Engineer: The target is a DUF4367 domain-containing protein from Alicyclobacillaceae: MQMPKEWHEAEVPEGGKLLRKESYEYQTDKGDFDIEVFENMKGEFYAIAVPRDDERLVIYGSNVTTSRALALSVVMEKIERE

The starting design is a 71-residue minibinder: PSKEERIERAIRDFEASAKELEKAGLLKGGVLDMYNPYLPAFLRALKKGNAKSLEILARFFREFADESKAQ

Computed backbone of the complex, before any changes:
């Protein structure tokens, strides 16, 4: 059996969807945020940040992009703005 | 505007953005087709009657829709 060199080479059963998820903690003077970055099999990313605070009513999302760094930057900029 | 008026406006704005994504074919075939984080967050804020959160979420969803259509 050939060992896959990258997770994108994994075979996904019909009807399934495989995403790689990375977790970050963004610490600011206004509070802490949990950021998750999702990567699909095409190498596209999107990020979602949620306040660590009690209510978790507002979320911060990027758009789909081929740049992990850009997805992260977009959510951090939205946090700074609000 | 009253709290109720602010909430009603936020709902209309959120729905308008969803309709725009649907017309563009992005609501079912895009990143949100199996996972739409804005909708659960909006519904939670609505249950609590939090007009400010609803306004922010509607604005972020509008931004997401506009950017998605430009791609």
């Amino acid at each position: 059996m050939q060992m896959p060199k990258e997770w994108h080479e994994a075979e996904v059963p019909e009807g399934g969807k495989l995403l790689r998820k990375e977790s970050y903690e963004y610490q600011t003077d206004k509070g802490d945020f949990d950021i998750e970055v999702f990567e699909n099999m095409k190498g596209e990313f999107y990020a979602i940040a949620v306040p660590r605070d009690d209510e978790r009513l507002v979320i911060y999302g990027s758009n789909v992009t081929t740049s992990r760094a850009l997805a992260l930057s977009v959510v951090m900029e939205k946090i700074e703005r609000e | 505007p009253s709290k109720e008026e602010r909430i009603e406006r936020a709902i209309r704005d959120f729905e308008a953005s969803a309709k725009e994504l649907e017309k563009a074919g992005l609501l079912k075939g895009g990143v949100l087709d199996m996972y739409n984080p804005y909708l659960p967050a909006f519904l939670r804020a609505l249950k609590k009657g939090n007009a400010k959160s609803l306004e922010i979420l509607a604005r972020f969803f509008r931004e997401f829709a506009d950017e998605s259509k430009a791609q």

How does it sit?

Analyst: Its second and third helices face the target. From helix 2, Val31, Tyr35, Pro37, Tyr38 and Ala41 cover a patch formed by target Tyr46, Ile48, Ile59 and Val64. Helix 3 follows the target loop from Leu57 to Asn63, while binder Arg59 and Glu63 form salt bridges with target Glu82 and Arg81. Every structure and outcome here reflects a computed view of the interface, with no laboratory measurement behind it.

Engineer: What happens with phenylalanine 64 to leucine, in helix 3?

Analyst: The calculation disfavors it. Binder Phe64 rests against target Asn63 and makes a backbone hydrogen bond to it. The mutant has no reliable placement, suggesting that leucine cannot replace the broad ring there.

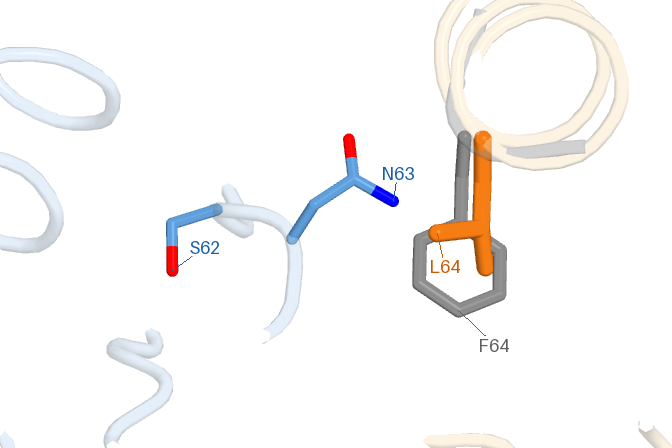
Phenylalanine 64 to leucine is overlaid on the earlier pose, with the old side chain gray, the new one orange, and target Ser62 and Asn63 blue. In every panel, a dashed line is a polar contact in that particular model; the text follows the consensus of the predictions, so the two can differ.

Engineer: And alanine 45 to leucine with glutamate 67 to aspartate?

Analyst: That pair is disfavored. Originally, binder Ala45 in helix 2 grazes target Leu57, and binder Glu67 in helix 3 lies against target Asn63. The pose becomes uncertain, and either the added bulk or the shortened reach could be responsible.

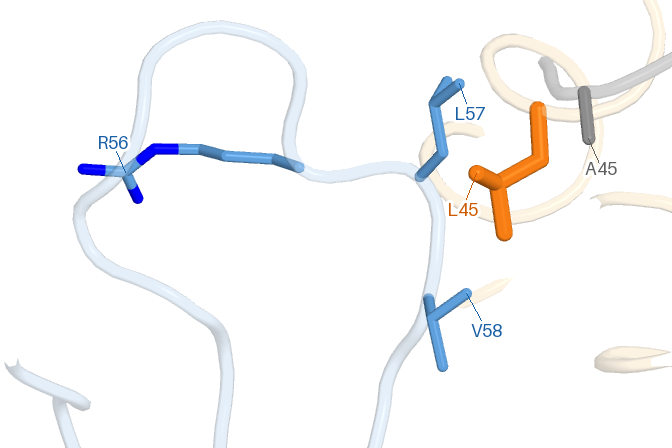
Alanine 45 to leucine is laid onto the earlier pose beside target Arg56, Leu57 and Val58.

Engineer: What about asparagine 50 to tyrosine, in the loop between those helices?

Analyst: It is disfavored too. Binder Asn50 touches target Leu57, whereas the mutant finds no dependable position. A large ring may fit this turn poorly.

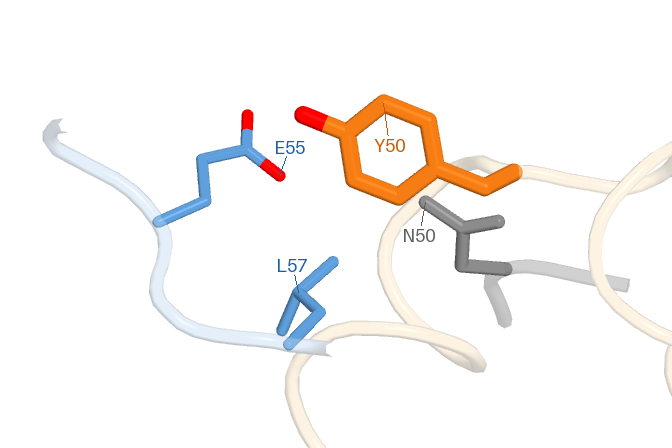
Asparagine 50 to tyrosine appears on the earlier pose with target Glu55 and Leu57.

Engineer: How about tyrosine 38 to leucine plus arginine 44 to methionine, both in helix 2?

Analyst: The calculation favors the starting design over this mutant. Binder Tyr38 leans on target Ile59, and binder Arg44 brushes target Arg56 and Leu57. With a ring and a charge removed together, the docking is unclear, and neither edit can be singled out.

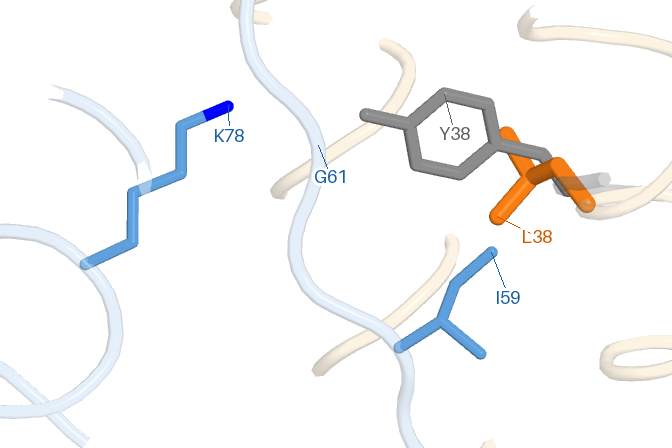
Tyrosine 38 to leucine is superimposed on the earlier pose near target Ile59, Gly61 and Lys78.

Engineer: In helix 3, what of leucine 57 to valine with phenylalanine 60 to tyrosine?

Analyst: This mutant is disfavored. Both original side chains meet target Val58, and binder Phe60 also reaches target Tyr60, Lys78 and Glu82. No trustworthy pose remains. Valine suits helices less well, and tyrosine's hydroxyl may be costly to bury.

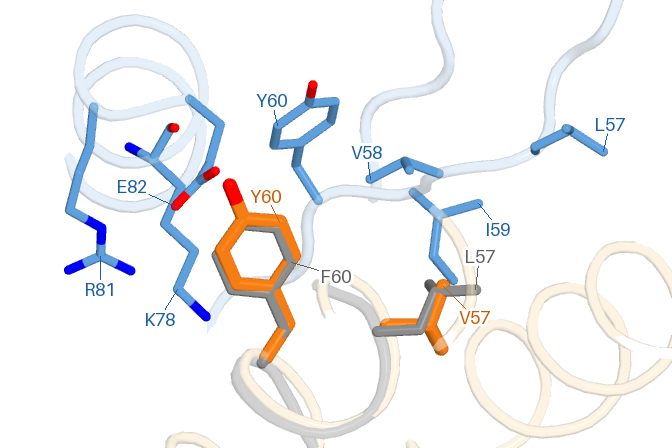
Leucine 57 to valine and phenylalanine 60 to tyrosine are overlaid on the earlier pose near target Val58, Tyr60, Lys78 and Glu82.

Engineer: And lysine 48 to arginine with glutamate 63 to aspartate?

Analyst: They are disfavored by the calculation. Binder Lys48 in helix 2 lies along target Leu57, while binder Glu63 pairs with target Arg81. Both charges survive, yet the placement is uncertain, so side-chain length or shape probably matters.

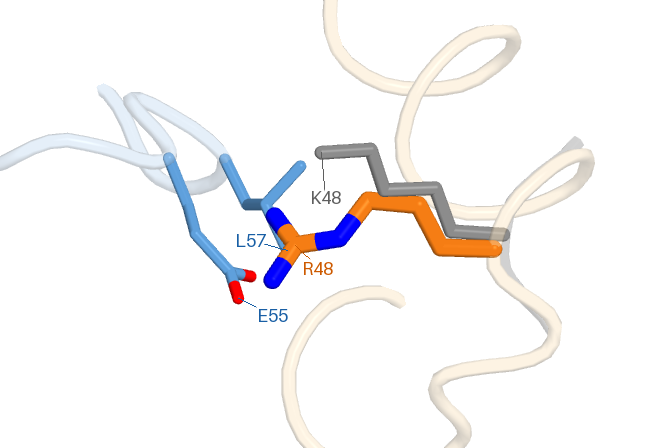
Lysine 48 to arginine is shown on the earlier pose beside target Glu55 and Leu57.

Engineer: What does serine 68 to alanine do, near the end of helix 3?

Analyst: It is strongly favored and becomes the best design so far. Binder Ser68 hydrogen bonds to target Asn63, while alanine makes no lasting contact. Elsewhere, binder Asp33 gains a salt bridge to target Lys17 and both packs against and hydrogen bonds to target Tyr46. Binder Val31 and Tyr35 leave that tyrosine, and Val31 also leaves target Val64. The benefit may therefore come indirectly, through a shift in seating.

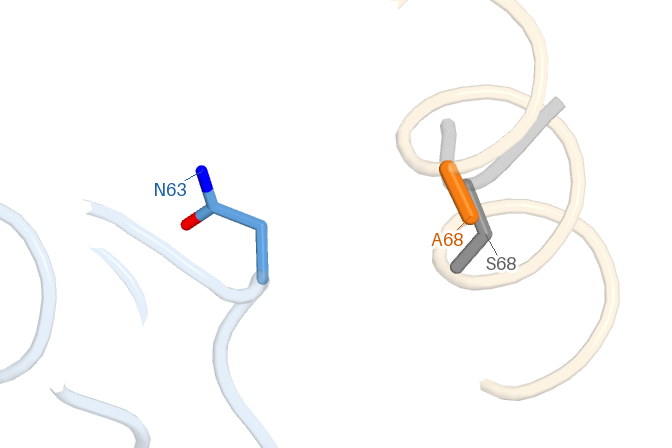
Serine 68 to alanine is shown beside target Asn63.

Engineer: With Ala68 carried forward, what about arginine 59 to proline and phenylalanine 60 to tyrosine?

Analyst: The calculation strongly disfavors them. Binder Arg59 pairs with target Glu82 next to the binder's Phe60 packing site, but the mutant cannot be placed reliably. Proline removes the charge and probably disturbs helix 3, though the tyrosine may contribute.

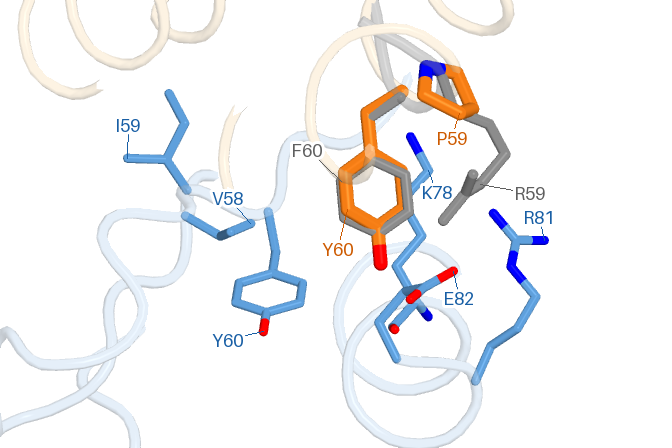
Arginine 59 to proline and phenylalanine 60 to tyrosine are laid onto the earlier pose near target Val58, Tyr60 and Glu82.

Engineer: And tyrosine 38 to phenylalanine with phenylalanine 60 to asparagine?

Analyst: The result is about level, so neither is kept. Binder Phe38 still meets target Ile59 but lacks tyrosine's hydrogen bond to the target Gly61 backbone. Binder Asn60 packs less widely, retaining target Tyr60 and hydrogen bonding to the target Ile59 backbone. Binder Phe64 gains target Val64 and binder Glu67 pairs with target Lys78, while binder Ile56 loses target Glu82. Gains and losses may cancel.

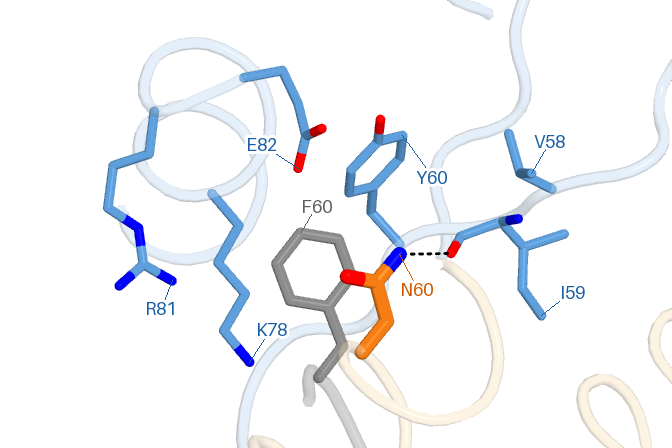
Phenylalanine 60 to asparagine is shown among target Val58, Ile59, Tyr60 and Lys78.

Engineer: What about tyrosine 38 to phenylalanine alone?

Analyst: On its own, it is strongly disfavored. Binder Tyr38's contacts with target Ile59 and Gly61 give way to an unsettled pose. The missing hydroxyl cannot be the whole explanation, since the previous mutant lacks it too. The effect seems to depend on the surrounding residues.

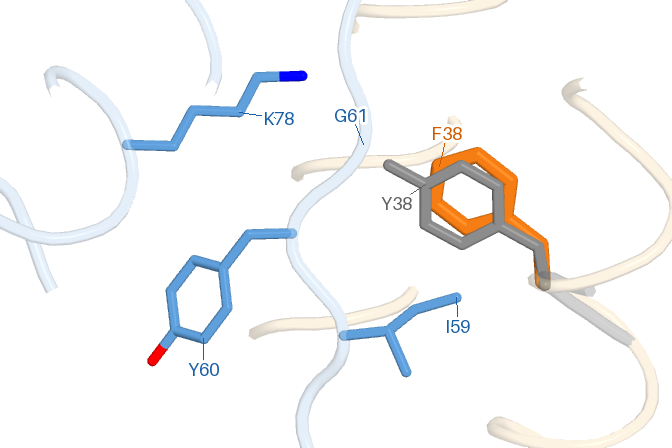
Tyrosine 38 to phenylalanine is overlaid on the earlier pose near target Ile59, Tyr60 and Gly61.

Engineer: And proline 37 to leucine together with tyrosine 38 to phenylalanine?

Analyst: This pair is favored, and both edits enter the best design so far. Binder Pro37 touches only target Ile48, while leucine also reaches the target's Phe38. The binder's Phe38 keeps target Ile59 without the Gly61 hydrogen bond. Binder Gly30 gains a backbone hydrogen bond to target Glu44, and binder Phe64 settles against target Asn63. Against that, binder Arg59 approaches the like-charged target Arg81, and binder Ile56 and Phe60 lose target Glu82 and Lys78, respectively. Since the phenylalanine edit alone fares badly, leucine appears to make the difference, perhaps by covering more hydrophobic strand surface and regularizing helix 2.

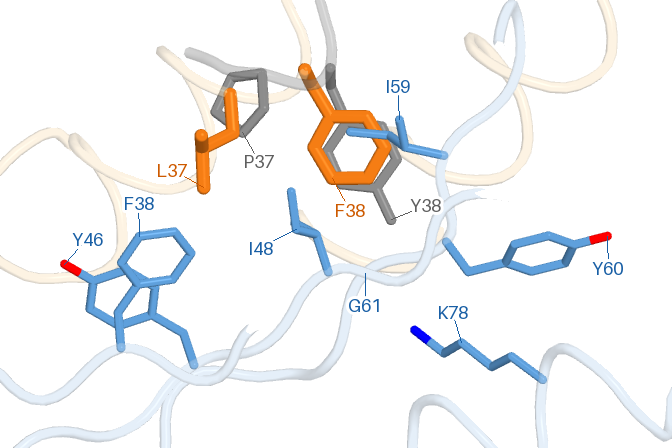
Proline 37 to leucine and tyrosine 38 to phenylalanine are shown with target Phe38, Ile48, Ile59 and Gly61.

Engineer: From there, how does alanine 41 to valine fare with phenylalanine 64 to tyrosine?

Analyst: It is heavily disfavored. Binder Ala41 sits against target Ile59, and binder Phe64 against target Asn63 and Val64. The mutant has no convincing pose. Both edits add bulk, so crowding at either site is plausible.

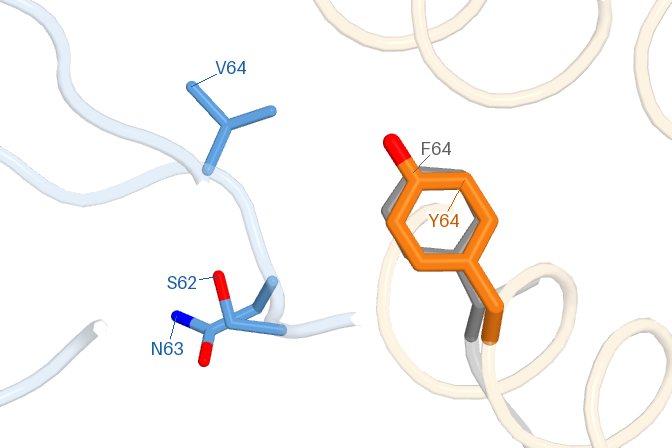
Phenylalanine 64 to tyrosine is shown near target Ser62, Asn63 and Val64.

Engineer: What about methionine 34 to tyrosine with leucine 57 to methionine?

Analyst: The calculation disfavors that by a wide margin. Binder residue 34, in helix 2, still touches target Tyr46, Ile48 and Gly61, and binder residue 57 still touches target Val58. However, binder Asp33 loses its hydrogen bond to target Tyr46, and binder Phe38 loses target Ile59. New contacts with target Lys78 and relief of the like-charge pairing apparently do not compensate.

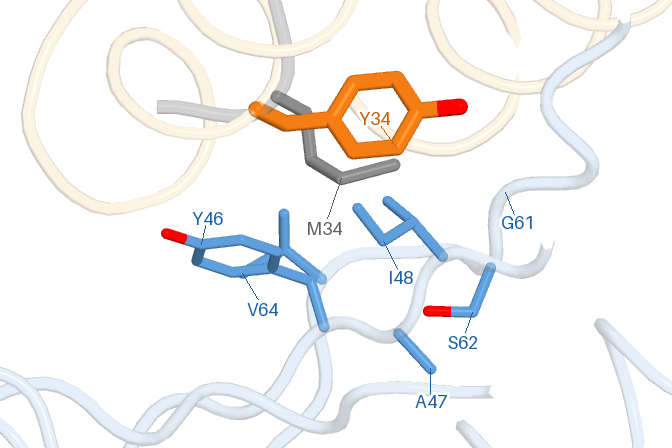
Methionine 34 to tyrosine is shown against target Tyr46, Ile48 and Gly61.

Engineer: And methionine 34 to valine by itself?

Analyst: That is strongly disfavored as well. Valine keeps target Tyr46 but no longer reaches target Ile48 or Gly61. Methionine's long, flexible chain seems suited to spanning this patch.

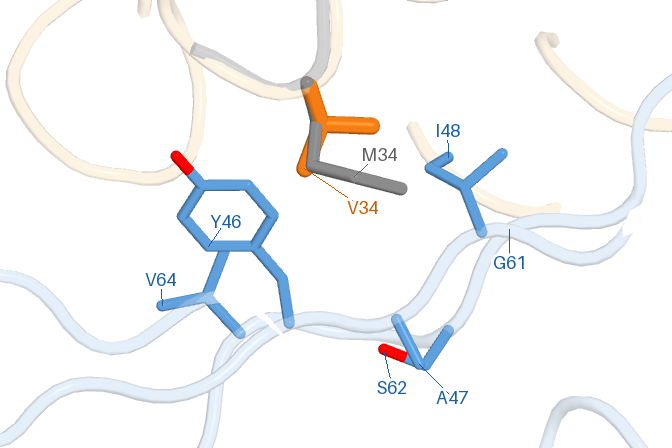
Methionine 34 to valine is shown with target Tyr46, Ile48 and Gly61.

Engineer: What comes of arginine 59 to glutamine plus phenylalanine 60 to methionine?

Analyst: They are sharply disfavored. The edits remove the charge that pairs with target Glu82 and the ring lying on target Val58, Ile59, Tyr60 and Glu82. The placement becomes doubtful, and the two effects cannot be separated.

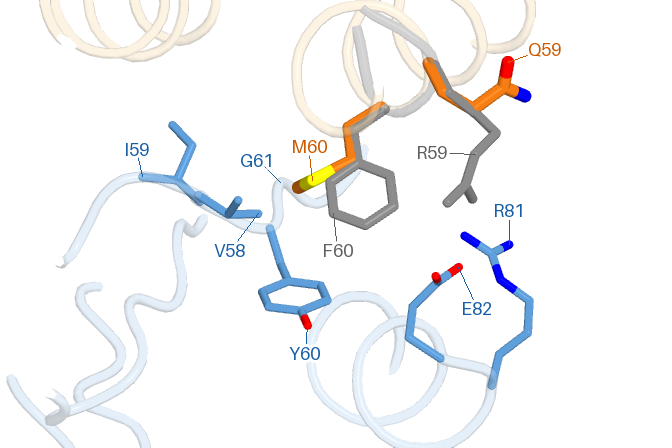
Arginine 59 to glutamine and phenylalanine 60 to methionine appear on the earlier pose with target Val58, Tyr60, Arg81 and Glu82.

Engineer: How about phenylalanine 38 to tyrosine with glutamate 67 to aspartate?

Analyst: The calculation has no real preference, so the best design so far stands. Binder Tyr38 regains the hydrogen bond to target Gly61, and binder Phe60 regains target Lys78. The shorter binder Asp67 loses the salt bridge to that lysine and only skims target Asn63. These changes may offset each other.

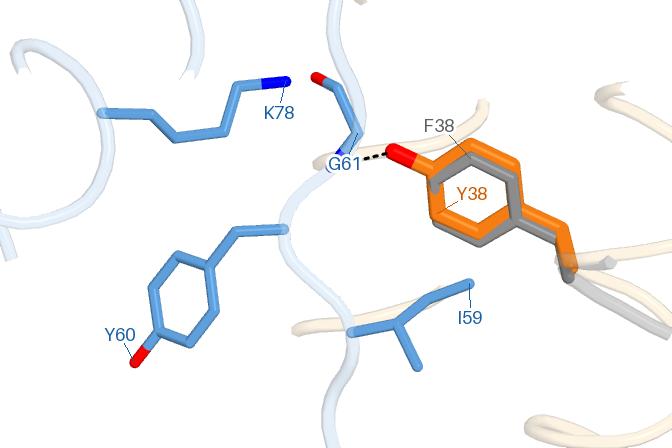
Phenylalanine 38 to tyrosine is shown beside target Ile59, Gly61 and Lys78.

Engineer: And proline 40 to serine with alanine 68 to serine?

Analyst: The calculation favors this mutant, making it the best design so far. Neither position holds a steady target contact before or after, but binder Gln71 gains a hydrogen bond to target Asn63. Removing a proline may relax helix 2, though neither edit is isolated. Serine's return suggests that alanine is not required at position 68.

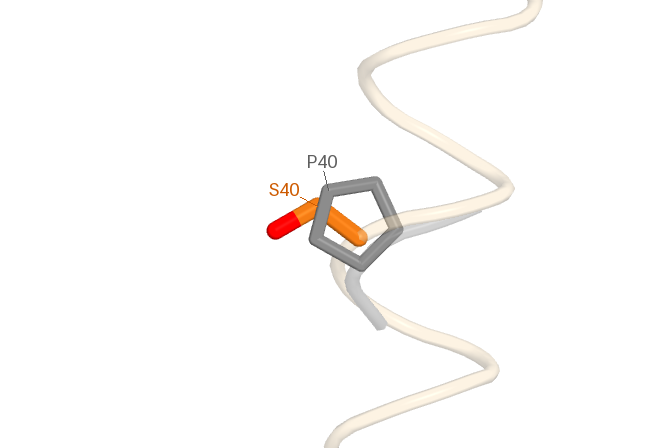
Proline 40 to serine is shown with no target residue close enough to draw.

Engineer: What about glutamate 63 to proline?

Analyst: It is strongly disfavored. Binder Glu63 lies against target Lys78 and forms a salt bridge with target Arg81, whereas the mutant has no secure pose. Proline removes the acid and probably distorts helix 3.

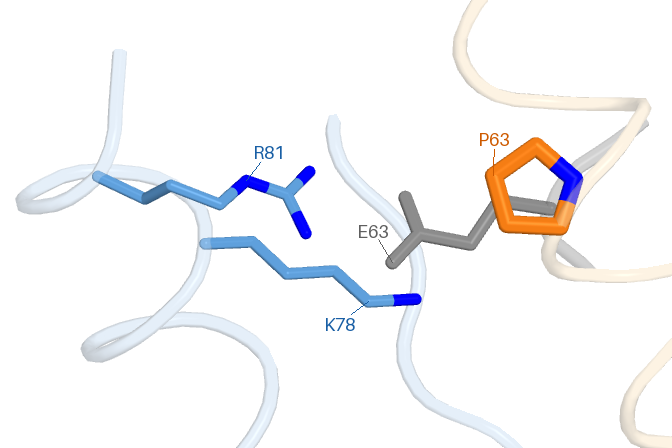
Glutamate 63 to proline is overlaid on the earlier pose near target Lys78 and Arg81.

Engineer: Which design comes out best overall?

Analyst: The one carrying proline 37 to leucine, tyrosine 38 to phenylalanine and proline 40 to serine, with position 68 back at serine. It is strongly favored over the start, and its interface is predicted with confidence: PSKEERIERAIRDFEASAKELEKAGLLKGGVLDMYNLFLSAFLRALKKGNAKSLEILARFFREFADESKAQ

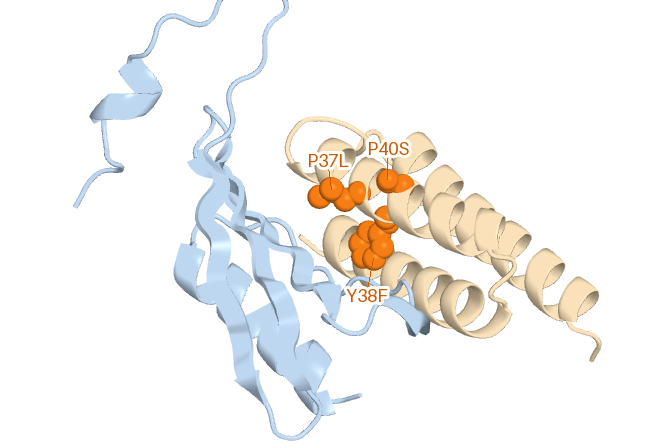
The whole final complex shows the target in pale blue and the binder in pale orange, with side chains that differ from the start as orange spheres.

Engineer: So what does this target want from a binder?

Analyst: The predictions favor a hydrophobic face on helix 2: flexible Met34 across target Tyr46, Ile48 and Gly61, Leu37 against target Phe38 and Ile48, and an aromatic residue 38 with small Ala41 over target Ile59. On helix 3, they favor Leu57, Phe60 and Phe64 along the target loop from Val58 to Val64, although asparagine at binder position 60 is tolerated in one combination.

Around that core, they favor complementary charges, with binder Asp33, Arg59, Glu63 and Glu67 meeting target Lys17, Glu82, Arg81 and Lys78, respectively. They disfavor prolines in helix 3, valine at binder position 34, tyrosine at 50 and leucine at 64. The preferred residues at binder positions 38 and 68 appear to depend on the rest of the sequence, so those are best judged in combination.